User: The target is Norrin: MRNHVLAASISVLSLLAIMGDTDSKMDSAFMLDSDPGRCMRHHYVDSISHPLYKCSSKMVLLARCEGHCSQPSRSEPLVSFSTVLKQPFRSTCHCCRPQTSKLKALRLRCSGGMRLTATYRYILSCHCEECSS
The starting nanobody, numbered sequentially along its chain, is: QVQLVESGGGLVQPGGSLRLSCAASRSISDFYDMGWYRQAPGKERESVASHLPGGILLYADSVKGRFTISRDNAKNTVYLQMNSLKPEDTAVYYCTTTRRGRAKESWGQGTQVTVSS

The predicted pose of the binder on its target:
């Protein structure tokens, strides 16, 4: 009876320890990879086609920047040594934007034998920068 | 309805340059496809250059490297810079726009571009 209870207890503890280790590692990896609101590059698939012309379309892998930036937004009085009254406040905020990109091209074939070349920016990295208006 | 007004056409010698402008009557956003078409006498209207959302640029191969489309959303204006013009570029140039996912497009009245000696 005592040995039976110890064996069951050991098995249960072993299972919990294994699940705990796995959960801890998954939680850590999930936390590092799962700040889903931070500014990051994300891939998506889209098609490139001409909006009005009858052309073949091409499926492409694209990237976008999305997410929040941790820098706080701020509004403060605007001070000037001249006539200033158009904007009484200066505001700053941070935006998730492309930092580096490369130009890519592909060709579409259209009705009548016409060919169009599509060029687009493929985003390589994203960062937070001050929003410009 | 968006109204479009083209300008900047004219007569130019081969090898010359022109810059076409297309002013929109209301705010245009990155959701609008903006484009230039041309129609020469006796020919069907053809696409020249298009500026799609996401900075995707489409050029007919006949003008690639010579023409540049650009957009200024603050001025509600799209431009076509035409360099190294050739007689075969002679046409009426039309500006067009459509909202992505809509079939209804708007067209300008056109501006004449003539390339001859």
């Amino acid at each position: 009876m005592r040995n039976h209870v110890l064996a069951a207890s050991i098995s249960v503890l072993s299972l919990l320890a294994i699940m705990g280790d796995t959960d801890s590692k998954m939680d850590s990896a999930f936390m590092l990879d799962s700040d889903p609101g931070r500014c990051m590059r994300h891939h998506y698939v889209d098609s490139i086609s001409h909006p009005l012309y009858k052309c073949s379309s091409k499926m492409v892998l694209l990237a976008r920047c999305e997410g929040h930036c941790s820098q706080p937004s701020r509004s403060e009085p605007l001070v000037s040594f001249s006539t200033v009254l158009k904007q009484p406040f200066r505001s700053t905020c941070h935006c998730c934007r492309p930092q580096t990109s490369k130009l890519k091209a592909l060709r579409l074939r259209c009705s009548g034998g016409m060919r169009l070349t599509a060029t687009y920016r493929y985003i390589l990295s994203c960062h937070c920068e001050e929003c410009s208006s | 309805q968006v109204q479009l007004v083209e300008s900047g056409g004219g007569l130019v010698q081969p090898g010359g340059s022109l810059r076409l402008s297309c002013a929109a009557s209301r705010s245009i956003s990155d959701f609008y496809d903006m484009g230039w078409y041309r129609q020469a006498p006796g020919k069907e209207r053809e696409s020249v250059a298009s500026h799609l959302p996401g900075g995707i640029l489409l050029y007919a191969d006949s003008v690639k490297g010579r023409f540049t489309i650009s957009r200024d959303n603050a001025k509600n204006t799209v431009y076509l810079q035409m360099n190294s013009l050739k007689p075969e570029d002679t046409a009426v140039y039309y500006c067009t726009t459509t909202r992505r996912g809509r079939a209804k497009e708007s067209w300008g009245q056109g501006t004449q571009v003539t390339v001859s000696s």

Reply: All structures and binding outcomes here are computed predictions, not measurements.

User: What is the binding consequence of the binder edits L58Y and Y59F?

Reply: A predicted decline, so the starting design remains the parent. Binder Leu58 rests against target His50 and Ala118, while binder Tyr59 forms a backbone hydrogen bond with target Thr117. The variant cannot be placed reliably. A tyrosine ring may be too bulky at 58, though either edit could be responsible.

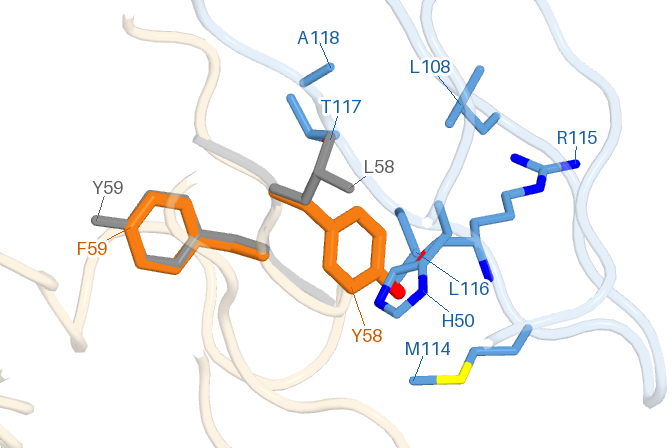
L58Y and Y59F overlaid on the parent's pose near target His50, Thr117 and Ala118, with old side chains gray, new ones orange and target residues blue. Here and below, any dashes link polar atoms that lie close in one sampled model; the text follows the consensus of the predictions, so the two can differ.

User: Does binding rise after G54R and T98Y?

Reply: Yes, predicted binding rises, and this design becomes the parent. Binder Gly54 has no steady contact, whereas arginine there hydrogen-bonds to target Tyr44 and forms a salt bridge with target Asp46. Binder Thr98 only grazes target Pro51 and Leu52, while the larger tyrosine lies against both. Charge pairing and nonpolar contact may each contribute.

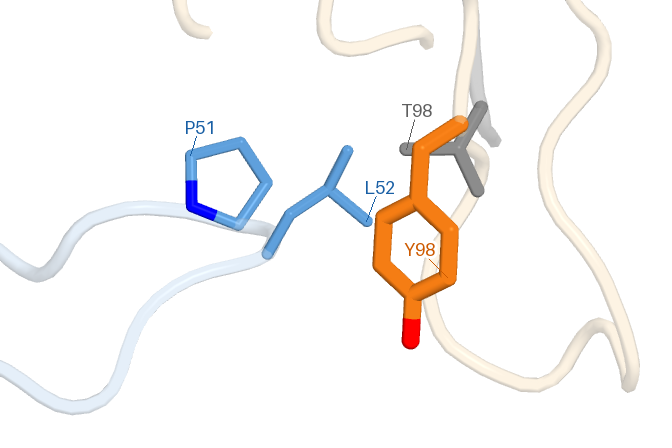
T98Y beside target Pro51 and Leu52.

User: Is complex formation favoured or disfavoured by L58Q and Y59L?

Reply: Strongly disfavoured in the prediction, so the parent stays. No dependable binding arrangement emerges. Glutamine puts a polar amide where binder Leu58 meets target His50 and Ala118, plausibly spoiling a nonpolar fit, although Y59L may also matter.

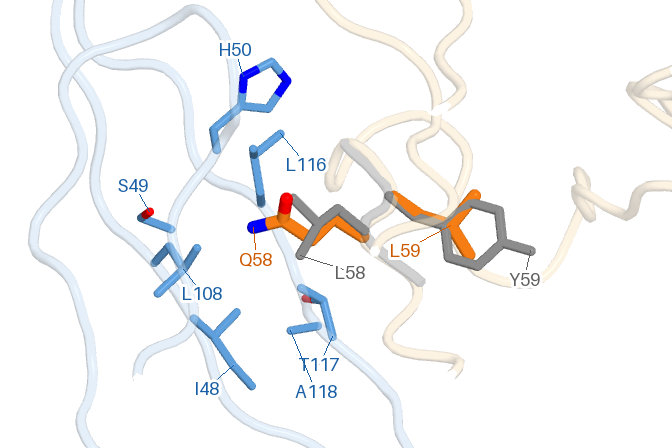
L58Q and Y59L overlaid on the parent's pose near target His50, Thr117 and Ala118.

User: Do D33E, Y59R and Y98A help or hurt?

Reply: They help predicted binding, and all three carry forward. Binder residue 33 still touches target Pro51, and binder Arg59 keeps the backbone bond to target Thr117, which needs no particular side chain. Binder Ala98 retains contact with target Leu52 but loses Pro51. These contacts do not explain the gain.

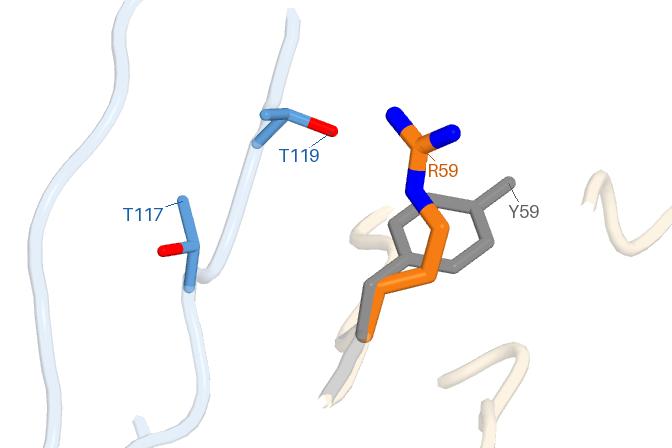
Y59R beside target Thr117 and Thr119.

User: Which direction does binding move with G55R and L57P?

Reply: Sharply downward in the prediction, and both edits are dropped. The backbone of binder Leu57 hydrogen-bonds to that of target Thr119, while binder Gly55 brushes target Thr119 and Tyr120. The variant's placement is uncertain. Proline lacks an amide hydrogen and may disrupt the strand pairing, and arginine may not fit where glycine does.

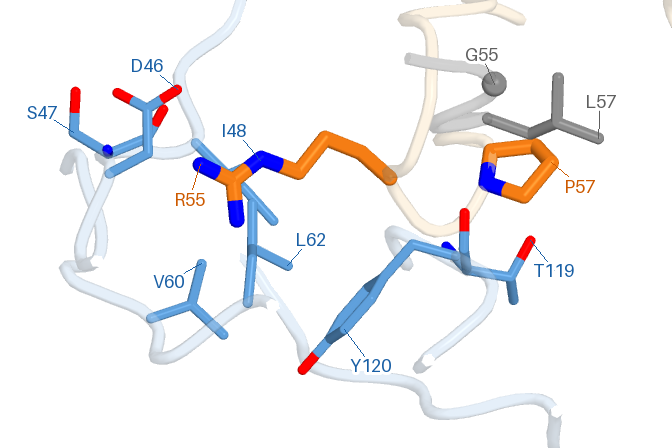
G55R and L57P overlaid on the parent's pose near target Thr119 and Tyr120.

User: Does the design with R54G and R59Y bind Norrin more tightly than the parent?

Reply: No, predicted binding is much weaker, so the parent stands. Restoring these two starting residues leaves no trustworthy pose. Both tyrosine and arginine at binder position 59 can make the backbone bond to target Thr117, so losing binder Arg54's links to target Tyr44 and Asp46 seems the likelier cause.

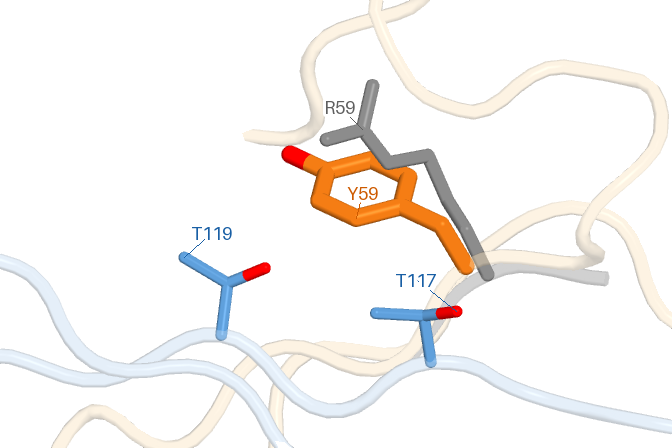
R59Y beside target Thr117 and Thr119.

User: What do R54W and G55I mean for binding?

Reply: A large predicted decline, and neither is kept. The variant has no clear placement. Tryptophan cannot reproduce binder Arg54's salt bridge to target Asp46, and branched isoleucine at binder position 55 may strain the loop or crowd target Thr119 and Tyr120.

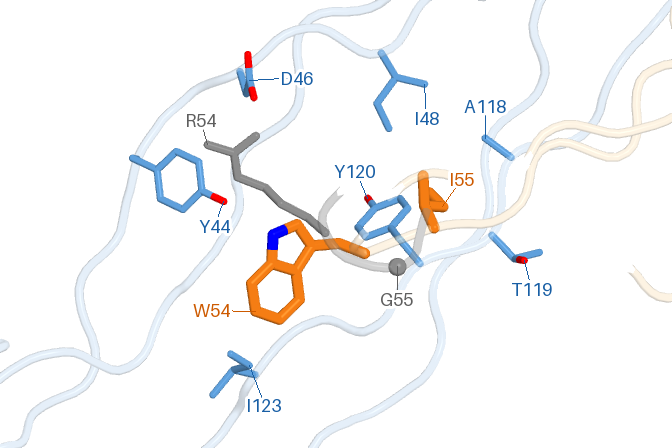
R54W and G55I overlaid on the parent's pose near target Tyr44, Asp46 and Tyr120.

User: Does binding rise after R54L and L58G?

Reply: No, it is predicted to fall steeply, leaving the parent unchanged. Leucine at binder position 54 has no charge to offer target Asp46, and glycine at 58 has no side chain to cover target His50 and Ala118. Either loss could explain why no convincing complex emerges.

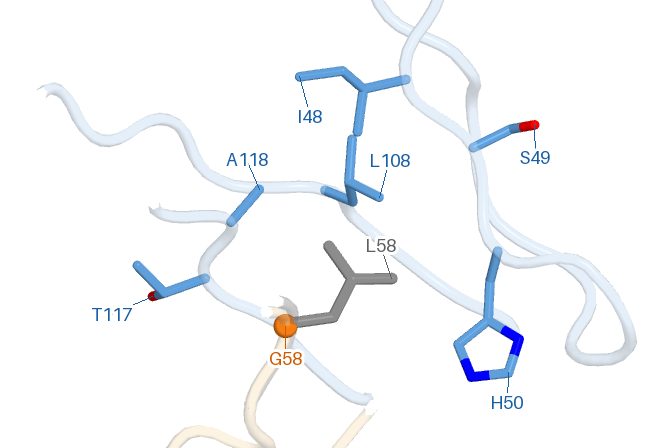
L58G overlaid on the parent's pose near target His50 and Ala118.

User: Do L58V and E105S favour or disfavour complex formation?

Reply: They strongly disfavour it in the prediction and are discarded. In the parent, binder Leu58 meets target His50 and Ala118, and binder Glu105 leans on target Leu52. Both replacements are shorter and might leave gaps, but the variant's pose is too uncertain to tell.

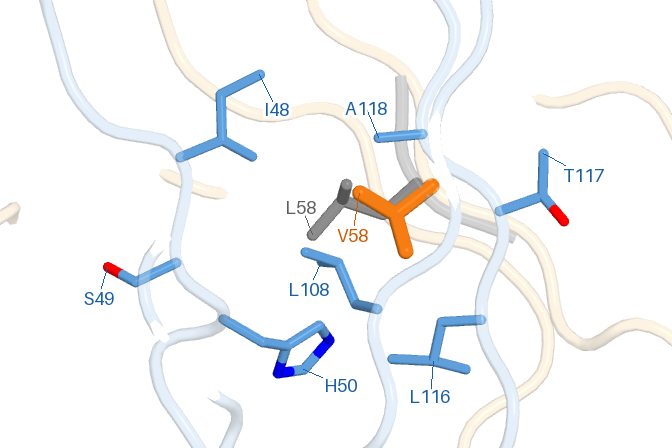
L58V beside target His50 and Ala118.

User: Do E33Y and L58Y help or hurt?

Reply: They hurt predicted binding badly, so the parent remains. Rings replace binder Glu33, against target Pro51, and binder Leu58, against target His50 and Ala118. The new contacts cannot be assigned. This second setback with tyrosine at 58 suggests crowding, though neither design isolates that edit.

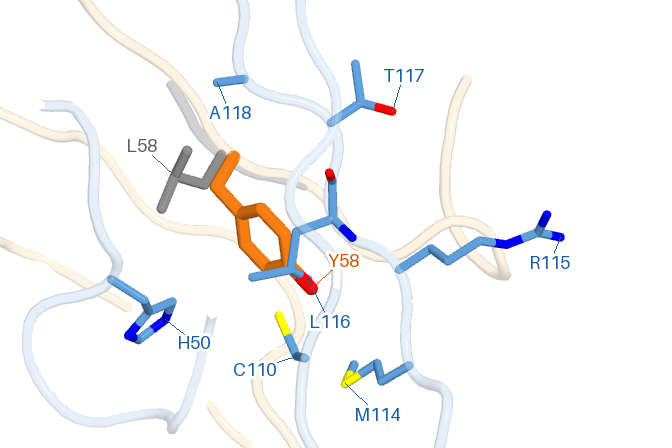
L58Y overlaid on the parent's pose near target His50 and Ala118.

User: Which way does binding move with L58V and R100G?

Reply: Far downward, as computed, and neither carries forward. The variant lacks a credible pose. Binder Arg100 forms a salt bridge with target Asp46 in the parent, which glycine cannot do, and valine again shortens the side chain facing target His50 and Ala118. Both could contribute.

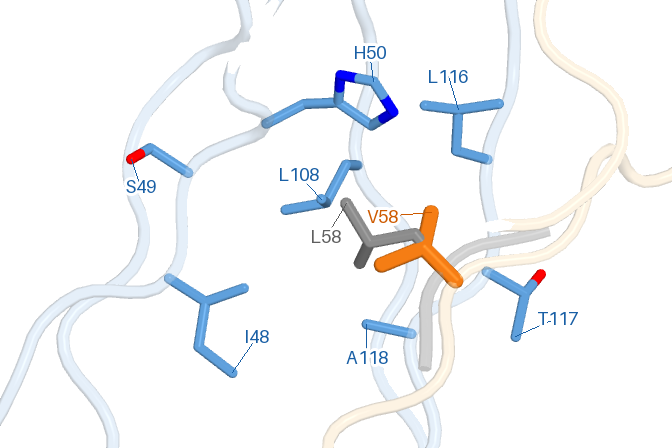
L58V near target Ile48, His50 and Ala118.

User: Does the design with S50K and E105V bind more tightly than the parent?

Reply: No, modelled binding is far weaker, and the parent is retained. The small binder Ser50 hydrogen-bonds to target His50, where a long, charged lysine may not fit. Valine also reshapes binder position 105, next to target Leu52. No reliable structure shows what replaces these contacts.

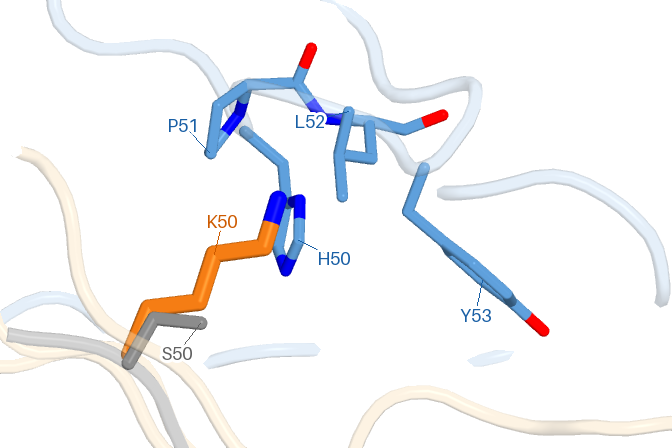
S50K overlaid on the parent's pose near target His50 and Tyr53.

User: What is the binding consequence of S50R and L57M?

Reply: A large predicted decline, so both are set aside. The variant's position on Norrin is unresolved. Methionine should still permit binder residue 57's backbone bond to target Thr119, so suspicion falls more on arginine replacing the serine that bonds to target His50.

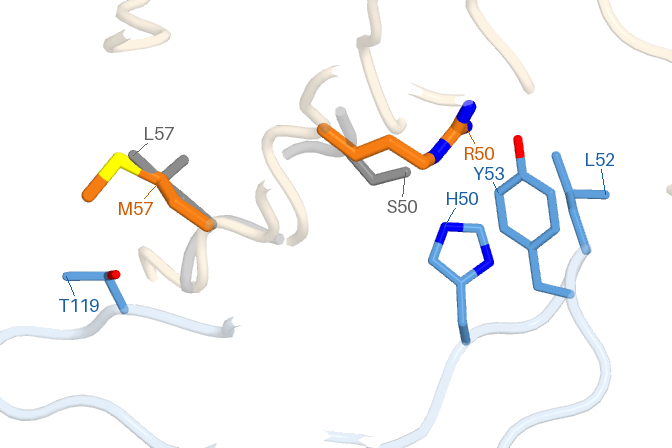
S50R and L57M near target His50 and Thr119.

User: Does binding rise after S50R and R100F?

Reply: No, predicted binding falls sharply, and the parent stays. No well-defined complex results. Arginine at binder position 50 may again crowd target His50, while phenylalanine cannot maintain binder Arg100's salt bridge with target Asp46.

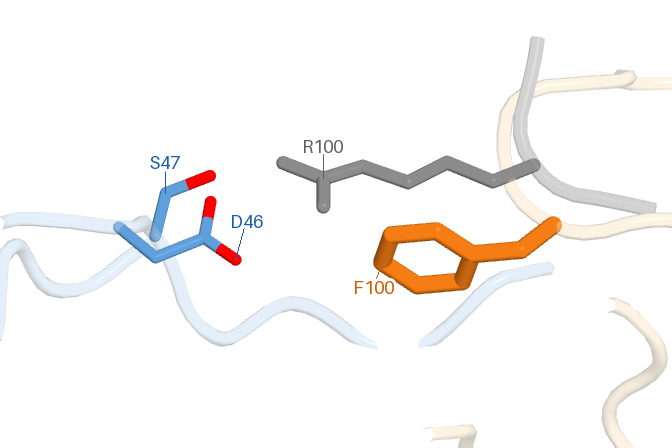
R100F overlaid on the parent's pose near target Asp46 and Ser47.

User: Is complex formation favoured or disfavoured by L58V, R59Y and R99D?

Reply: Heavily disfavoured in the prediction, so none is kept. The variant cannot be positioned with confidence. Valine may again fall short of target His50 and Ala118, whereas tyrosine at binder position 59 is compatible with the backbone bond to target Thr117. Binder Arg99 has no steady contact, so any effect of reversing its charge is unexplained.

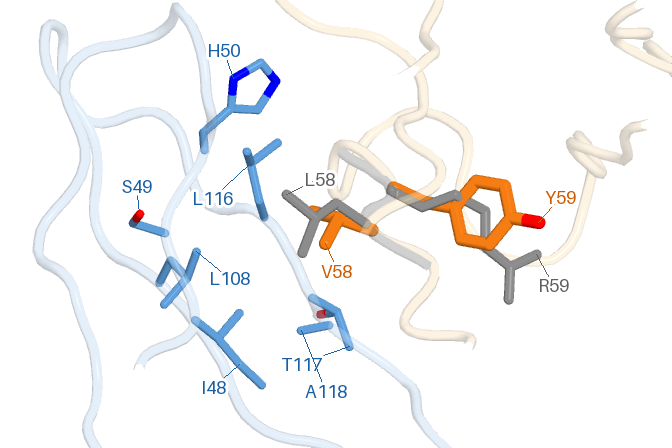
L58V and R59Y overlaid on the parent's pose near target His50, Thr117 and Ala118.

User: Do E33S and A98Y help or hurt?

Reply: They help predicted binding, making this design the parent. Binder Ser33 touches target Pro51, as glutamate does. Binder Tyr98 covers both target Pro51 and Leu52, where alanine reaches only Leu52. Aromatic rings sit well against proline, which may explain the gain. However, an earlier design improves while losing this tyrosine, so its value may depend on the accompanying edits.

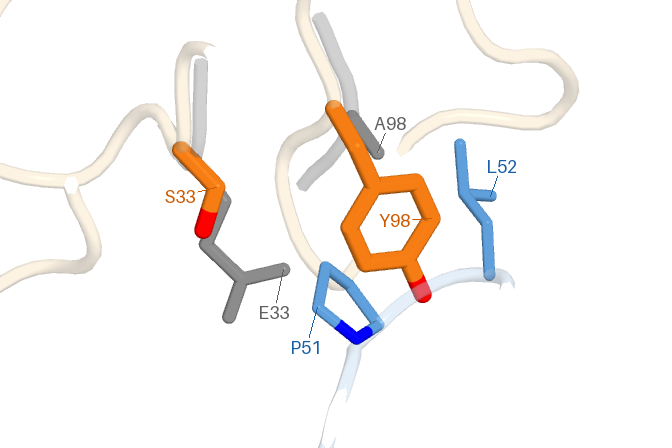
E33S and A98Y beside target Pro51 and Leu52.

User: Which design is best overall?

Reply: The predictions favour this one: QVQLVESGGGLVQPGGSLRLSCAASRSISDFYSMGWYRQAPGKERESVASHLPRGILLRADSVKGRFTISRDNAKNTVYLQMNSLKPEDTAVYYCTTYRRGRAKESWGQGTQVTVSS

It carries D33S, G54R, Y59R and T98Y relative to the start. Its predicted binding is far better, with moderate confidence in the modelled interface.

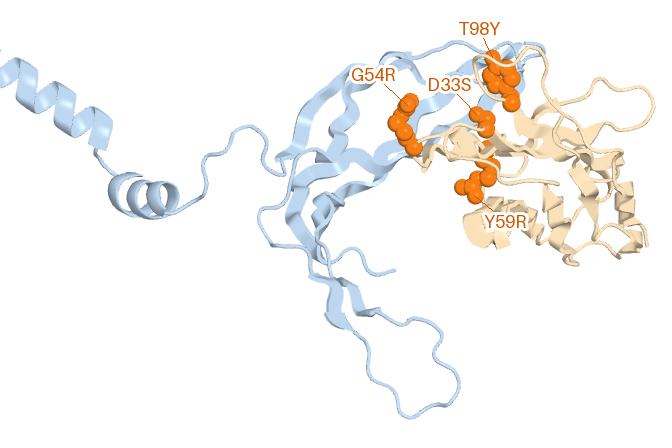
The whole final complex, with Norrin pale blue, the binder pale orange and side chains that differ from the start as orange spheres.

User: What does Norrin want from a binder?

Reply: The predictions favour backbone pairing along a Norrin strand, with binder residues 57, 59 and 61 bonding to target Thr119, Thr117 and Arg115. Binder Asp61, never varied, adds a salt bridge to target Arg107.

Around target His50, they favour a small hydrogen-bonding serine at binder position 50 and a nonpolar leucine at 58. Target Pro51, Leu52 and Tyr53 offer a surface for binder Tyr37, Tyr98 and Glu105, though alanine also serves at 98, and position 33 accepts aspartate, glutamate or serine. Near target Asp46, they favour positive charge, as from binder Arg54 and, in an earlier parent, Arg100.

They disfavour designs that replace binder Leu58 or Glu105, remove either of those arginines, enlarge Gly55, or put proline at 57 or a long basic residue at 50. Because every design combines edits, each single-position preference remains an inference.